Minibinder variants against a Zostera marina lipid-transfer protein

The target is a non-specific lipid-transfer protein from the seagrass Zostera marina. Its site is a mostly helical surface with adjoining loops.

Target sequence: MASFTSNTKMHRLSLFVVLLLATTYTASSFSCLGSLMSLISCQSYVTSQNNFPPPRSCCNAVTRLNARLTTTLLRQEACVCFKDYTSRMTNINDEKISSLPQACGLVLGFQIGTDINCTAIP

Starting binder, 68 residues in three helices: DNSSDLQMIDILAENLEDYSDDQLERSYDALAEKLRRNGDDVDALSEAEQIYYIALGMVLAERAQEQQ

Structure prediction before any mutation:
Amino acid sequence: MASFTSNTKMHRLSLFVVLLLATTYTASSFSCLGSLMSLISCQSYVTSQNNFPPPRSCCNAVTRLNARLTTTLLRQEACVCFKDYTSRMTNINDEKISSLPQACGLVLGFQIGTDINCTAIP
Amino acid sequence: DNSSDLQMIDILAENLEDYSDDQLERSYDALAEKLRRNGDDVDALSEAEQIYYIALGMVLAERAQEQQ
């Protein structure tokens, strides 16, 4: 352990610390606004009481959003966002929300809904 | 931030309830057309326009339910 302060060792350690800080600072943050916008084509479906299937644009949007929710944290934050959004509305069809993945032929690997526990989502 | 965006959506939706259905529908349709012209790319709308579009959708959906 002759020298931790050598120019070479300090340079490499400093770069390592900077890279660690950069990865923590550049970690993607969840965007609730962006997620709400991405599913805007589903709004008419989840607020209607008819028996029509979801529009094709809605199902495409769910598929694309699911592909972007790649971590447990992102999926849990999306859950919180949508629960908060739906809690502000009085005309949400809970059954349509919970069945939306199946209606689109999509397997999420977890349940969605207006009354689920978001911290339990894997 | 996410909490700020939801709060702005809620505040704007409350203010929009004073407007007529026609005024709200015209504003909503203008933003929907902007999205359509841009291939439904949500980034074609500014953050303020996205907040406005979501708030309009909330109020219009509530009014549609009242008419059912």

On the target, Cys32, Leu33, Leu36, Met37 and Ile40 form a hydrophobic stretch, followed by polar residues from Gln43 to Asn50. Asp84, Tyr85, Arg88, Met89 and Asn91 line another part of the site. The starting binder meets it mainly with helices 1 and 3.

All structures and binding outcomes here are computed, and none has been tested at the bench. Each variant is built on the best design so far, called the baseline, and edits always refer to binder residues.

1. Bottom line on Y28E with E47P: predicted binding is essentially unaffected. Binder Tyr28, in helix 2, only grazes target Ile40, and glutamate there finds no lasting partner. In helix 3, proline brushes target Leu33 just as Glu47 does. Both positions seem peripheral in this pose, and the baseline stays.

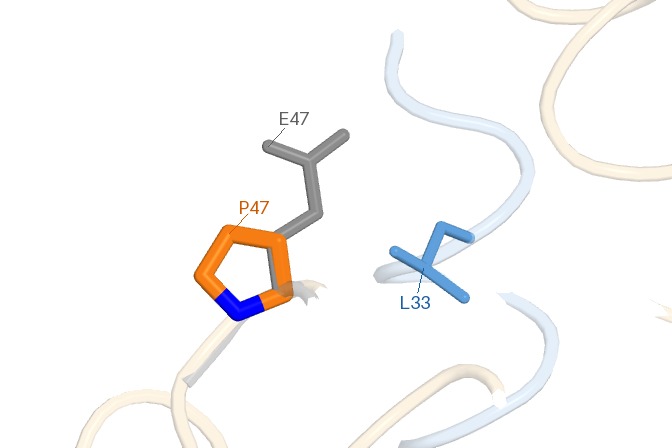
E47P beside target Leu33, with the old side chain in gray, the new one in orange and target residues in blue. Only one of the repeated predictions is pictured each time, with dashes for its possible hydrogen bonds; the text counts only contacts that most of the models share.

2. Relative to the baseline, L6D with G57Y is predicted to bind far worse. Binder Leu6, in helix 1, rests against target Cys32, Asp84 and Arg88, while Gly57, in helix 3, skims target Gln43. The variant cannot be placed reliably. A carboxylate near Asp84 could be repelled, and tyrosine could crowd the space left by glycine, but the effects cannot be separated. Neither edit is kept.

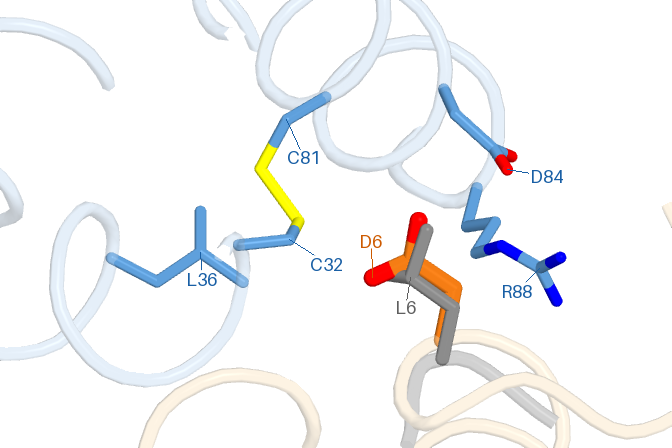
L6D laid onto the earlier design's pose, with target Cys32, Leu36, Cys81, Asp84 and Arg88.

3. From what the model says, E62N likely has no real effect on binding. Binder Glu62, in helix 3, lightly touches target Thr90 and Asn91, whereas asparagine hydrogen-bonds to the Thr90 backbone. A bond at this edge may merely replace one to water. The baseline stands.

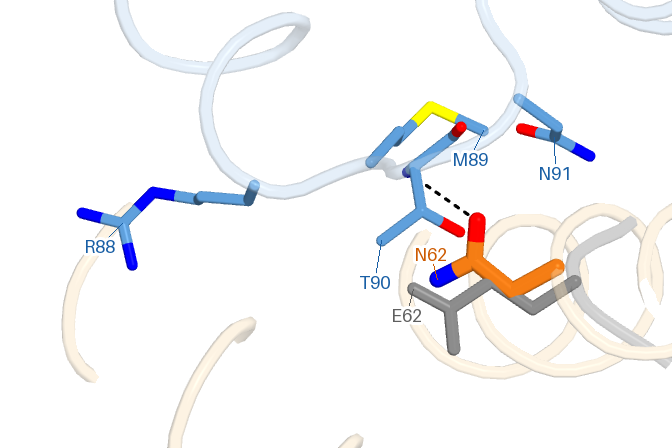
E62N near target Arg88, Met89, Thr90 and Asn91.

4. Swapped into the baseline, M58Q boosts predicted binding. Binder Met58, in helix 3, lies against target Tyr85 and Met89. Glutamine keeps the Met89 contact and hydrogen-bonds to Tyr85, plausibly suiting a spot that is partly hydrophobic and partly polar. Binder Ile54 also reaches Tyr85, while Asn2 loses its bond to the target's Cys32 backbone. M58Q is carried forward.

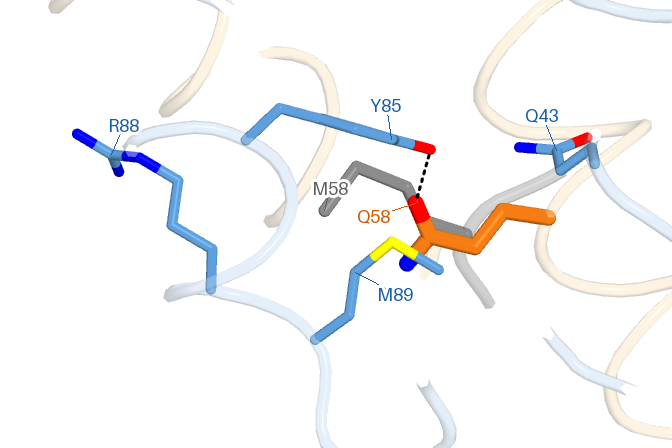
M58Q among target Gln43, Tyr85, Arg88 and Met89.

5. Under L6F, predicted affinity goes down. Binder Leu6 now sits against target Asp84, Tyr85 and Arg88, and phenylalanine adds Cys32 and Leu36. However, binder Asp10 stops leaning on target Arg88, and binder Gln58 leaves target Met89. The ring touches more but may be too bulky for its neighbours to settle. Leu6 stays.

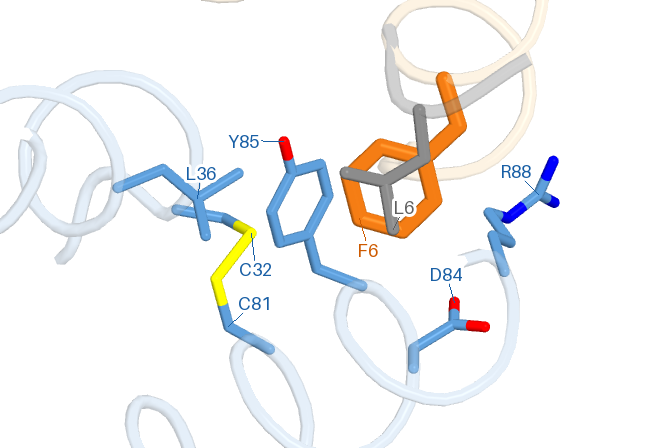
L6F with target Cys32, Leu36, Cys81, Asp84, Tyr85 and Arg88.

6. Bottom line on A61P with E62D: poorer predicted binding. These helix 3 positions lose their faint contacts with target Thr47 and Asn91, respectively. The pose shifts, and binder Asp10 no longer rests on target Arg88. Proline lacks the backbone NH that a helix needs and may distort it, though the pairing leaves the cause open. Both edits are dropped.

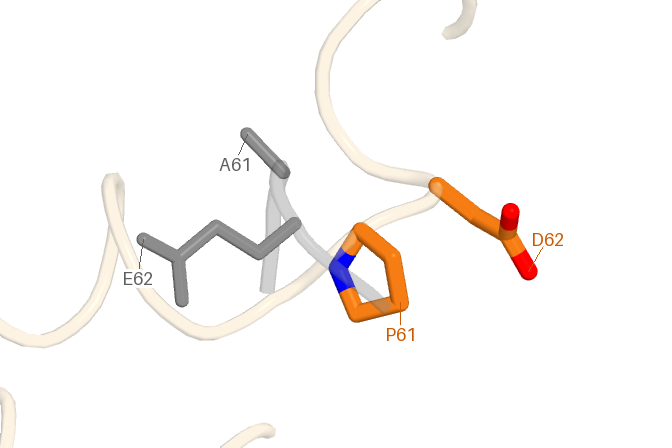
A61P and E62D, with the old binder laid onto the new pose and no target residue close enough to draw.

7. Relative to the baseline, L6K with Q68M is expected to bind far worse. No dependable pose emerges. Binder Gln68, at the chain's end, hardly reaches target Gln49, whereas Leu6 is nestled against target Asp84, Tyr85 and Arg88. A positive charge forced beside Arg88 is therefore the likelier cause, although it is not isolated. The baseline is unchanged.

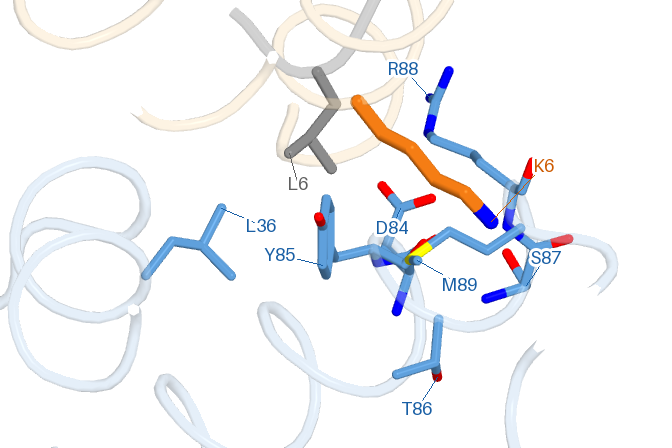
L6K laid onto the earlier design's pose, with target Leu36 and Asp84 through Met89.

8. From what the model says, L35R likely leaves binding about the same. Binder Leu35, in helix 2, grazes target Met37. Arginine's long side chain lies more fully against it, but binder Val42 loses its own Met37 contact. This looks like an even trade, and Leu35 stays.

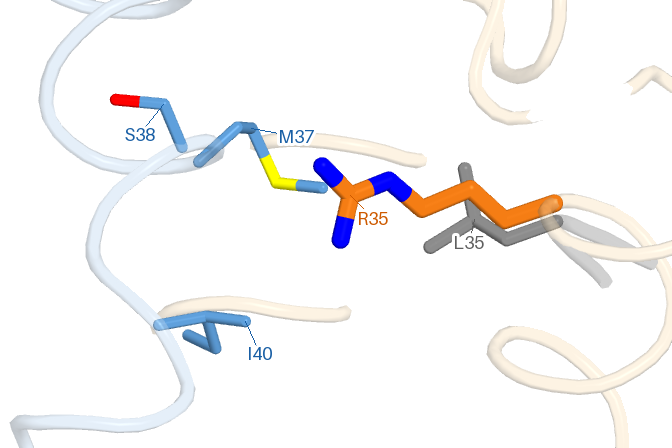
L35R near target Met37, Ser38 and Ile40.

9. Swapped into the baseline, D10S strengthens predicted binding. Binder Asp10, in helix 1, lies against target Arg88 in a salt bridge, while serine only just reaches it. The contacts do not explain the gain, though exposed salt bridges can be worth little once the loss of water is counted. D10S joins the baseline.

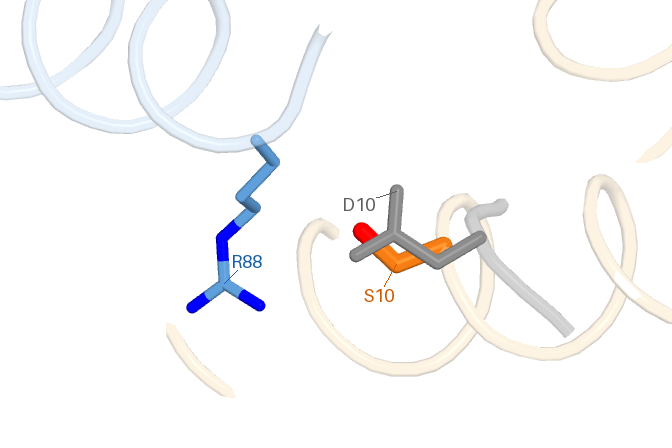
D10S beside target Arg88.

10. Under Q65N, predicted affinity goes up. Binder Gln65, late in helix 3, rests on target Asn91. The shorter asparagine instead hydrogen-bonds to both the backbone and side chain of target Thr47 and touches Ser48. Binder Ile54 also picks up target Ile40. The shorter reach appears to position the amide well for this polar patch, and Q65N is kept.

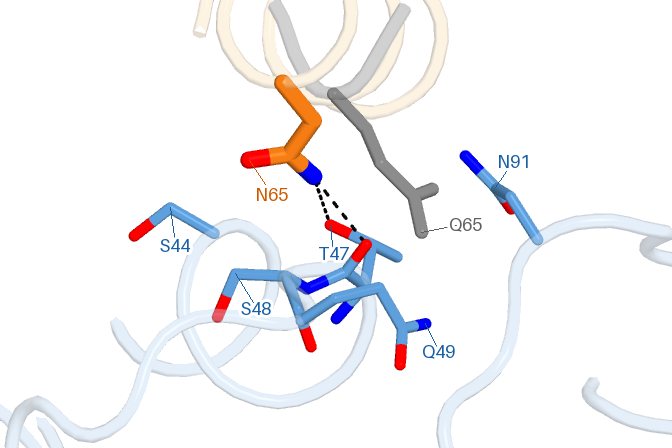
Q65N with target Ser44, Thr47, Ser48, Gln49 and Asn91.

11. Bottom line on L45H with E62D: improved predicted binding. In the loop before helix 3, histidine presses on target Met37, which Leu45 only brushes. Binder Asp62 turns a faint contact with target Asn91 into a hydrogen bond. Binder Asp5, Leu35 and Val42 gain contacts with target Leu33, Met37 and Gly34, respectively, while binder Ile54 loses Ile40 and a backbone bond to Gln43. Both edits are carried forward, and neither can be credited alone.

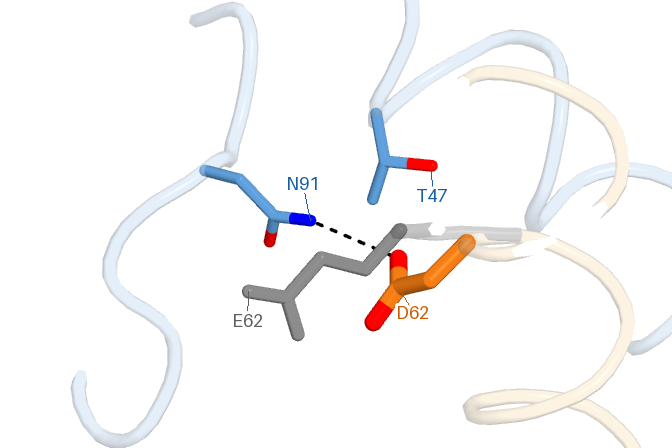
E62D near target Thr47 and Asn91.

12. Relative to the baseline, Q7E is predicted to bind worse. Binder position 7, in helix 1, stays at the fringe of target Arg88, and the new charge forms no salt bridge. Helix 3 gains contacts with target Gln43 and Thr47, but binder Leu35, Val42 and Ile54 lose target Met37, Gly34 and Leu33, respectively. Loosening the hydrophobic stretch may cost more than the polar gains return. Gln7 stays.

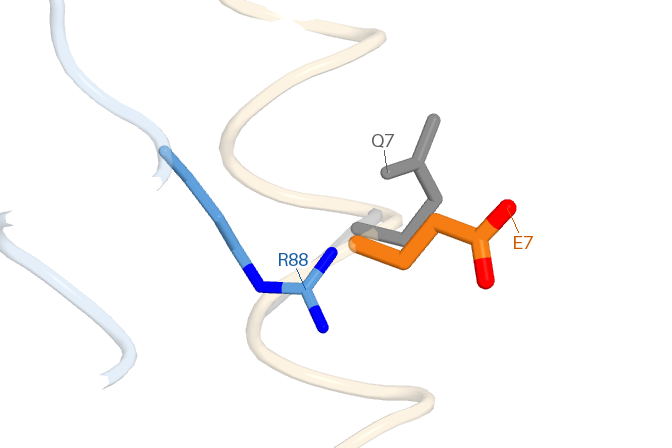
Q7E beside target Arg88.

13. From what the model says, Y52E with Q58A likely diminishes binding sharply. Binder position 52, in helix 3, has no lasting target contact either way. Alanine gives up Gln58's hydrogen bond to target Tyr85 and its contacts with Tyr85 and Met89, leaving a backbone bond to Gln43. New contacts elsewhere do not compensate. The lost side chain may leave a gap, although Y52E could also unsettle the fold. Neither is kept.

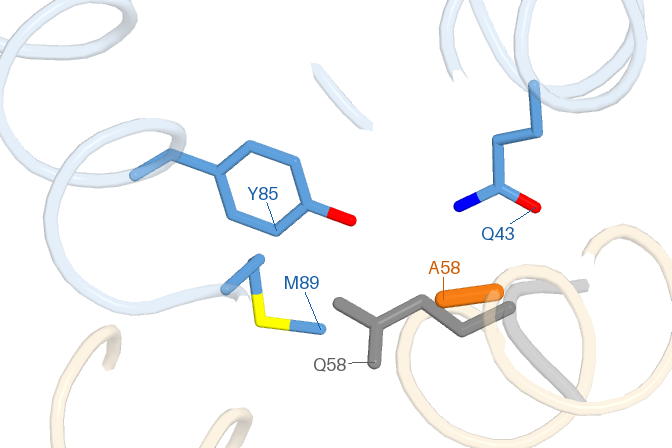
Q58A with target Gln43, Tyr85 and Met89.

14. Swapped into the baseline, K34R severely impairs predicted binding. Neither residue at this helix 2 position holds a target contact, and the charge is conserved. Binder His45 slips off target Met37 and binder Gln58 lies less closely against target Tyr85, but the contacts do not explain so large a drop. Lys34 stays.

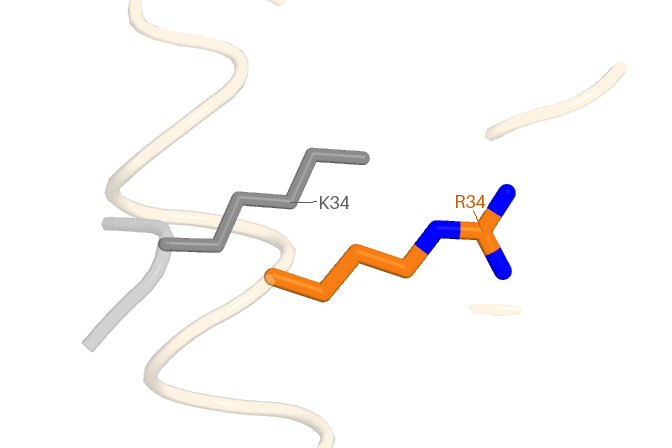
K34R, with no target residue close enough to draw.

15. Under I9A, predicted affinity falls steeply. Binder Ile9 only skims target Leu33, yet the variant has no reliable placement. Isoleucine's bulk may brace helix 1 against the rest of the binder, a role that target contacts would not reveal. Ile9 is retained.

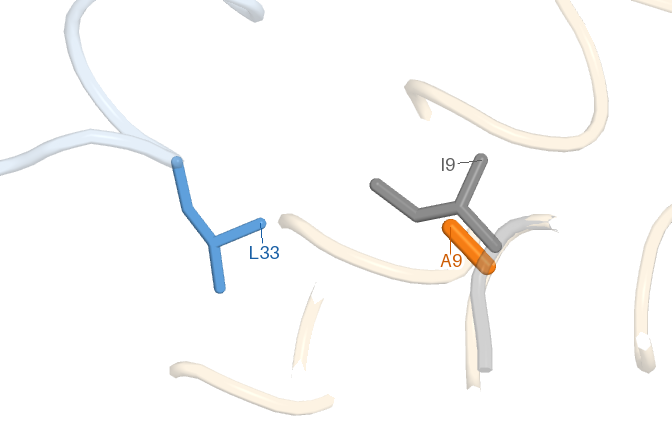
I9A beside target Leu33.

16. Bottom line on V42P with H45L: improved predicted binding. Binder Pro42 keeps valine's contacts with target Gly34 and Met37, and the restored Leu45 touches Met37 as histidine does. Binder Glu47 eases away from target Leu33. Proline may stiffen the loop and leucine may better suit methionine, but the contacts do not show which matters. Both edits enter the baseline.

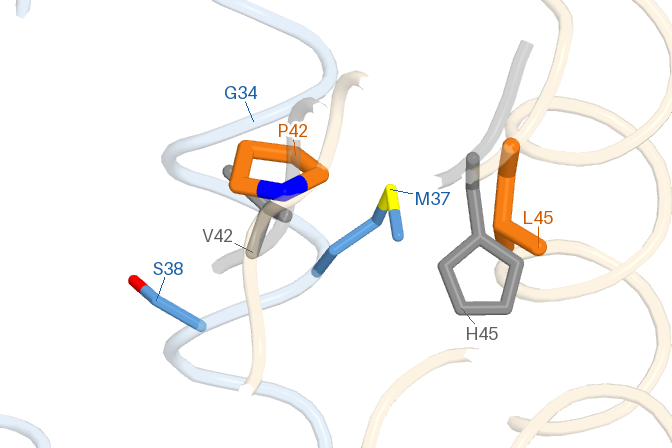
V42P and H45L with target Gly34, Met37 and Ser38.

17. Relative to the baseline, E47W is expected to bind far worse. Tryptophan, like glutamate, makes only glancing contact with target Leu33. Binder Ser3 loses its hydrogen bonds to target Arg88 and binder Tyr28 leaves target Ile40, despite new backbone bonds involving target Cys32 and Gln43. Since the compact proline is tolerated here in variant 1, bulk may be disturbing the fit. Glu47 stays.

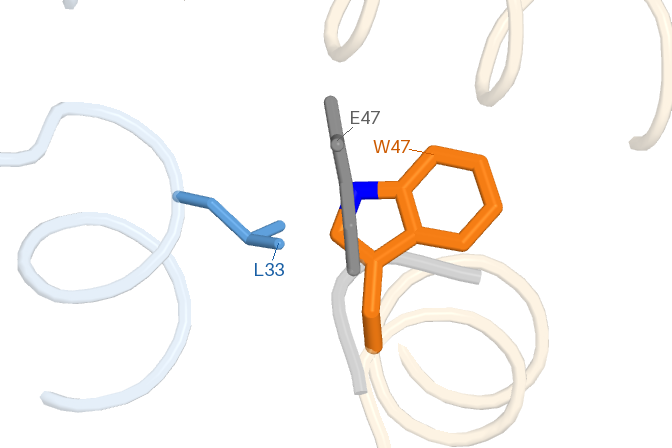
E47W beside target Leu33.

18. From what the model says, D5A with L6M likely diminishes binding. Binder Ala5 keeps aspartate's contact with target Leu33. Methionine retains Leu6's contacts with target Asp84, Tyr85 and Arg88, but trades Cys32 for Leu36 and Cys81. Binder Ser3 loses its backbone bond to Arg88. Flexible methionine may seat helix 1 less well, though D5A could contribute. Both edits are dropped.

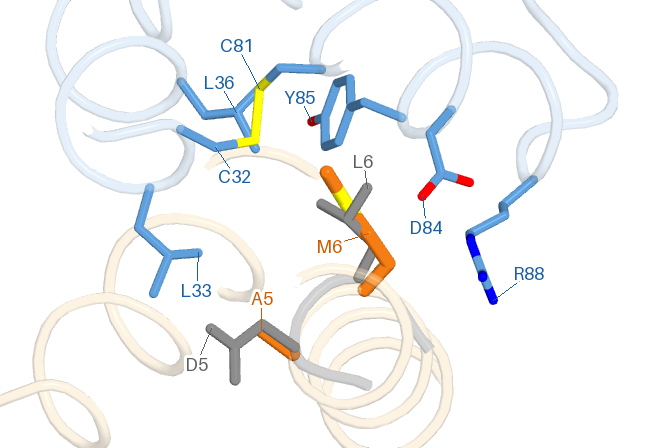
D5A and L6M with target Cys32, Leu33, Leu36, Cys81, Asp84, Tyr85 and Arg88.

19. Swapped into the baseline, Q58I does not appreciably alter predicted binding. Isoleucine gives up the hydrogen bond to target Tyr85 and the Met89 contact, but lies against Tyr85 and Gln43. Binder Tyr28 and Ile54 lose target Ile40 and Tyr85, respectively. The hydrogen bond thus seems dispensable if another side chain fits the space well. Gln58 stays.

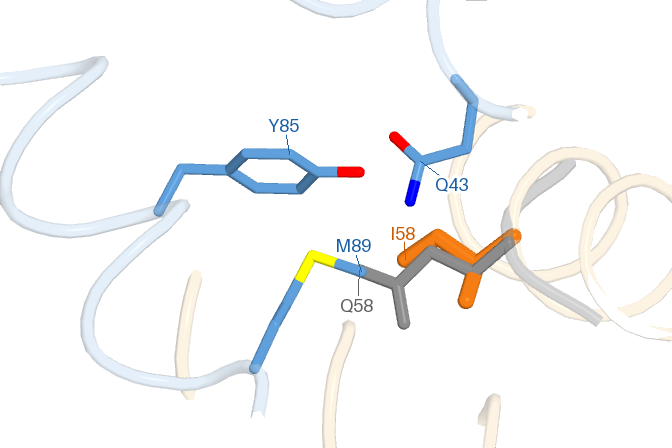
Q58I with target Gln43, Tyr85 and Met89.

The best design overall is variant 16, predicted to bind far better than the start, with a confidently modelled interface. It carries D10S, V42P, M58Q, E62D and Q65N, with position 45 back at leucine.

Final sequence: DNSSDLQMISILAENLEDYSDDQLERSYDALAEKLRRNGDDPDALSEAEQIYYIALGQVLADRANEQQ

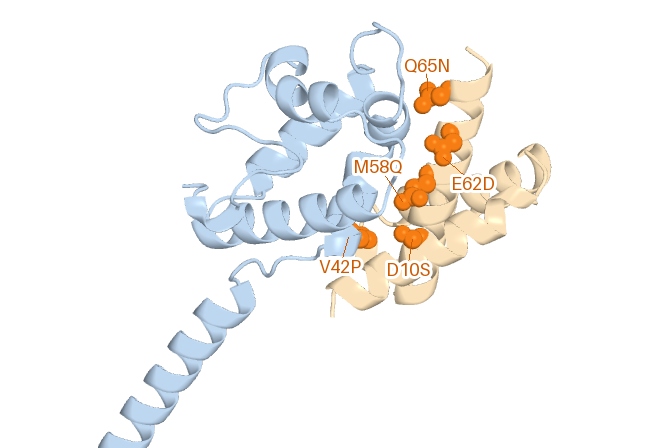
The final complex, with the target pale blue, the binder pale orange and side chains that differ from the start as orange spheres.

The predictions favor a binder that covers the target's hydrophobic stretch at Leu33, Leu36, Met37 and Ile40. Binder Gln50, Ile51, Tyr53 and Ile54, none of them varied, provide much of that cover, helped by Tyr28, Leu35 and the loop pair Pro42 and Leu45.

Against target Asp84, Tyr85 and Arg88, they favor leucine at binder position 6. Phenylalanine does worse, as do the paired variants containing methionine or a charge. Nearby, binder Ser3 hydrogen-bonds to Arg88, and neutral residues at positions 7 and 10 fare better than acids. Binder position 58 suits a medium-sized side chain against target Tyr85, either glutamine or isoleucine. Toward the end of helix 3, short polar residues are favored: binder Asn65 for target Ser44, Thr47 and Ser48, and, less certainly, binder Asp62 for target Asn91.

The predictions disfavor tryptophan at binder position 47, alanine at 9 and arginine at 34, even though these positions hardly meet the target. Tyrosine at 57, proline at 61 and alanine at 58 are also suspect, though each appears only alongside another edit.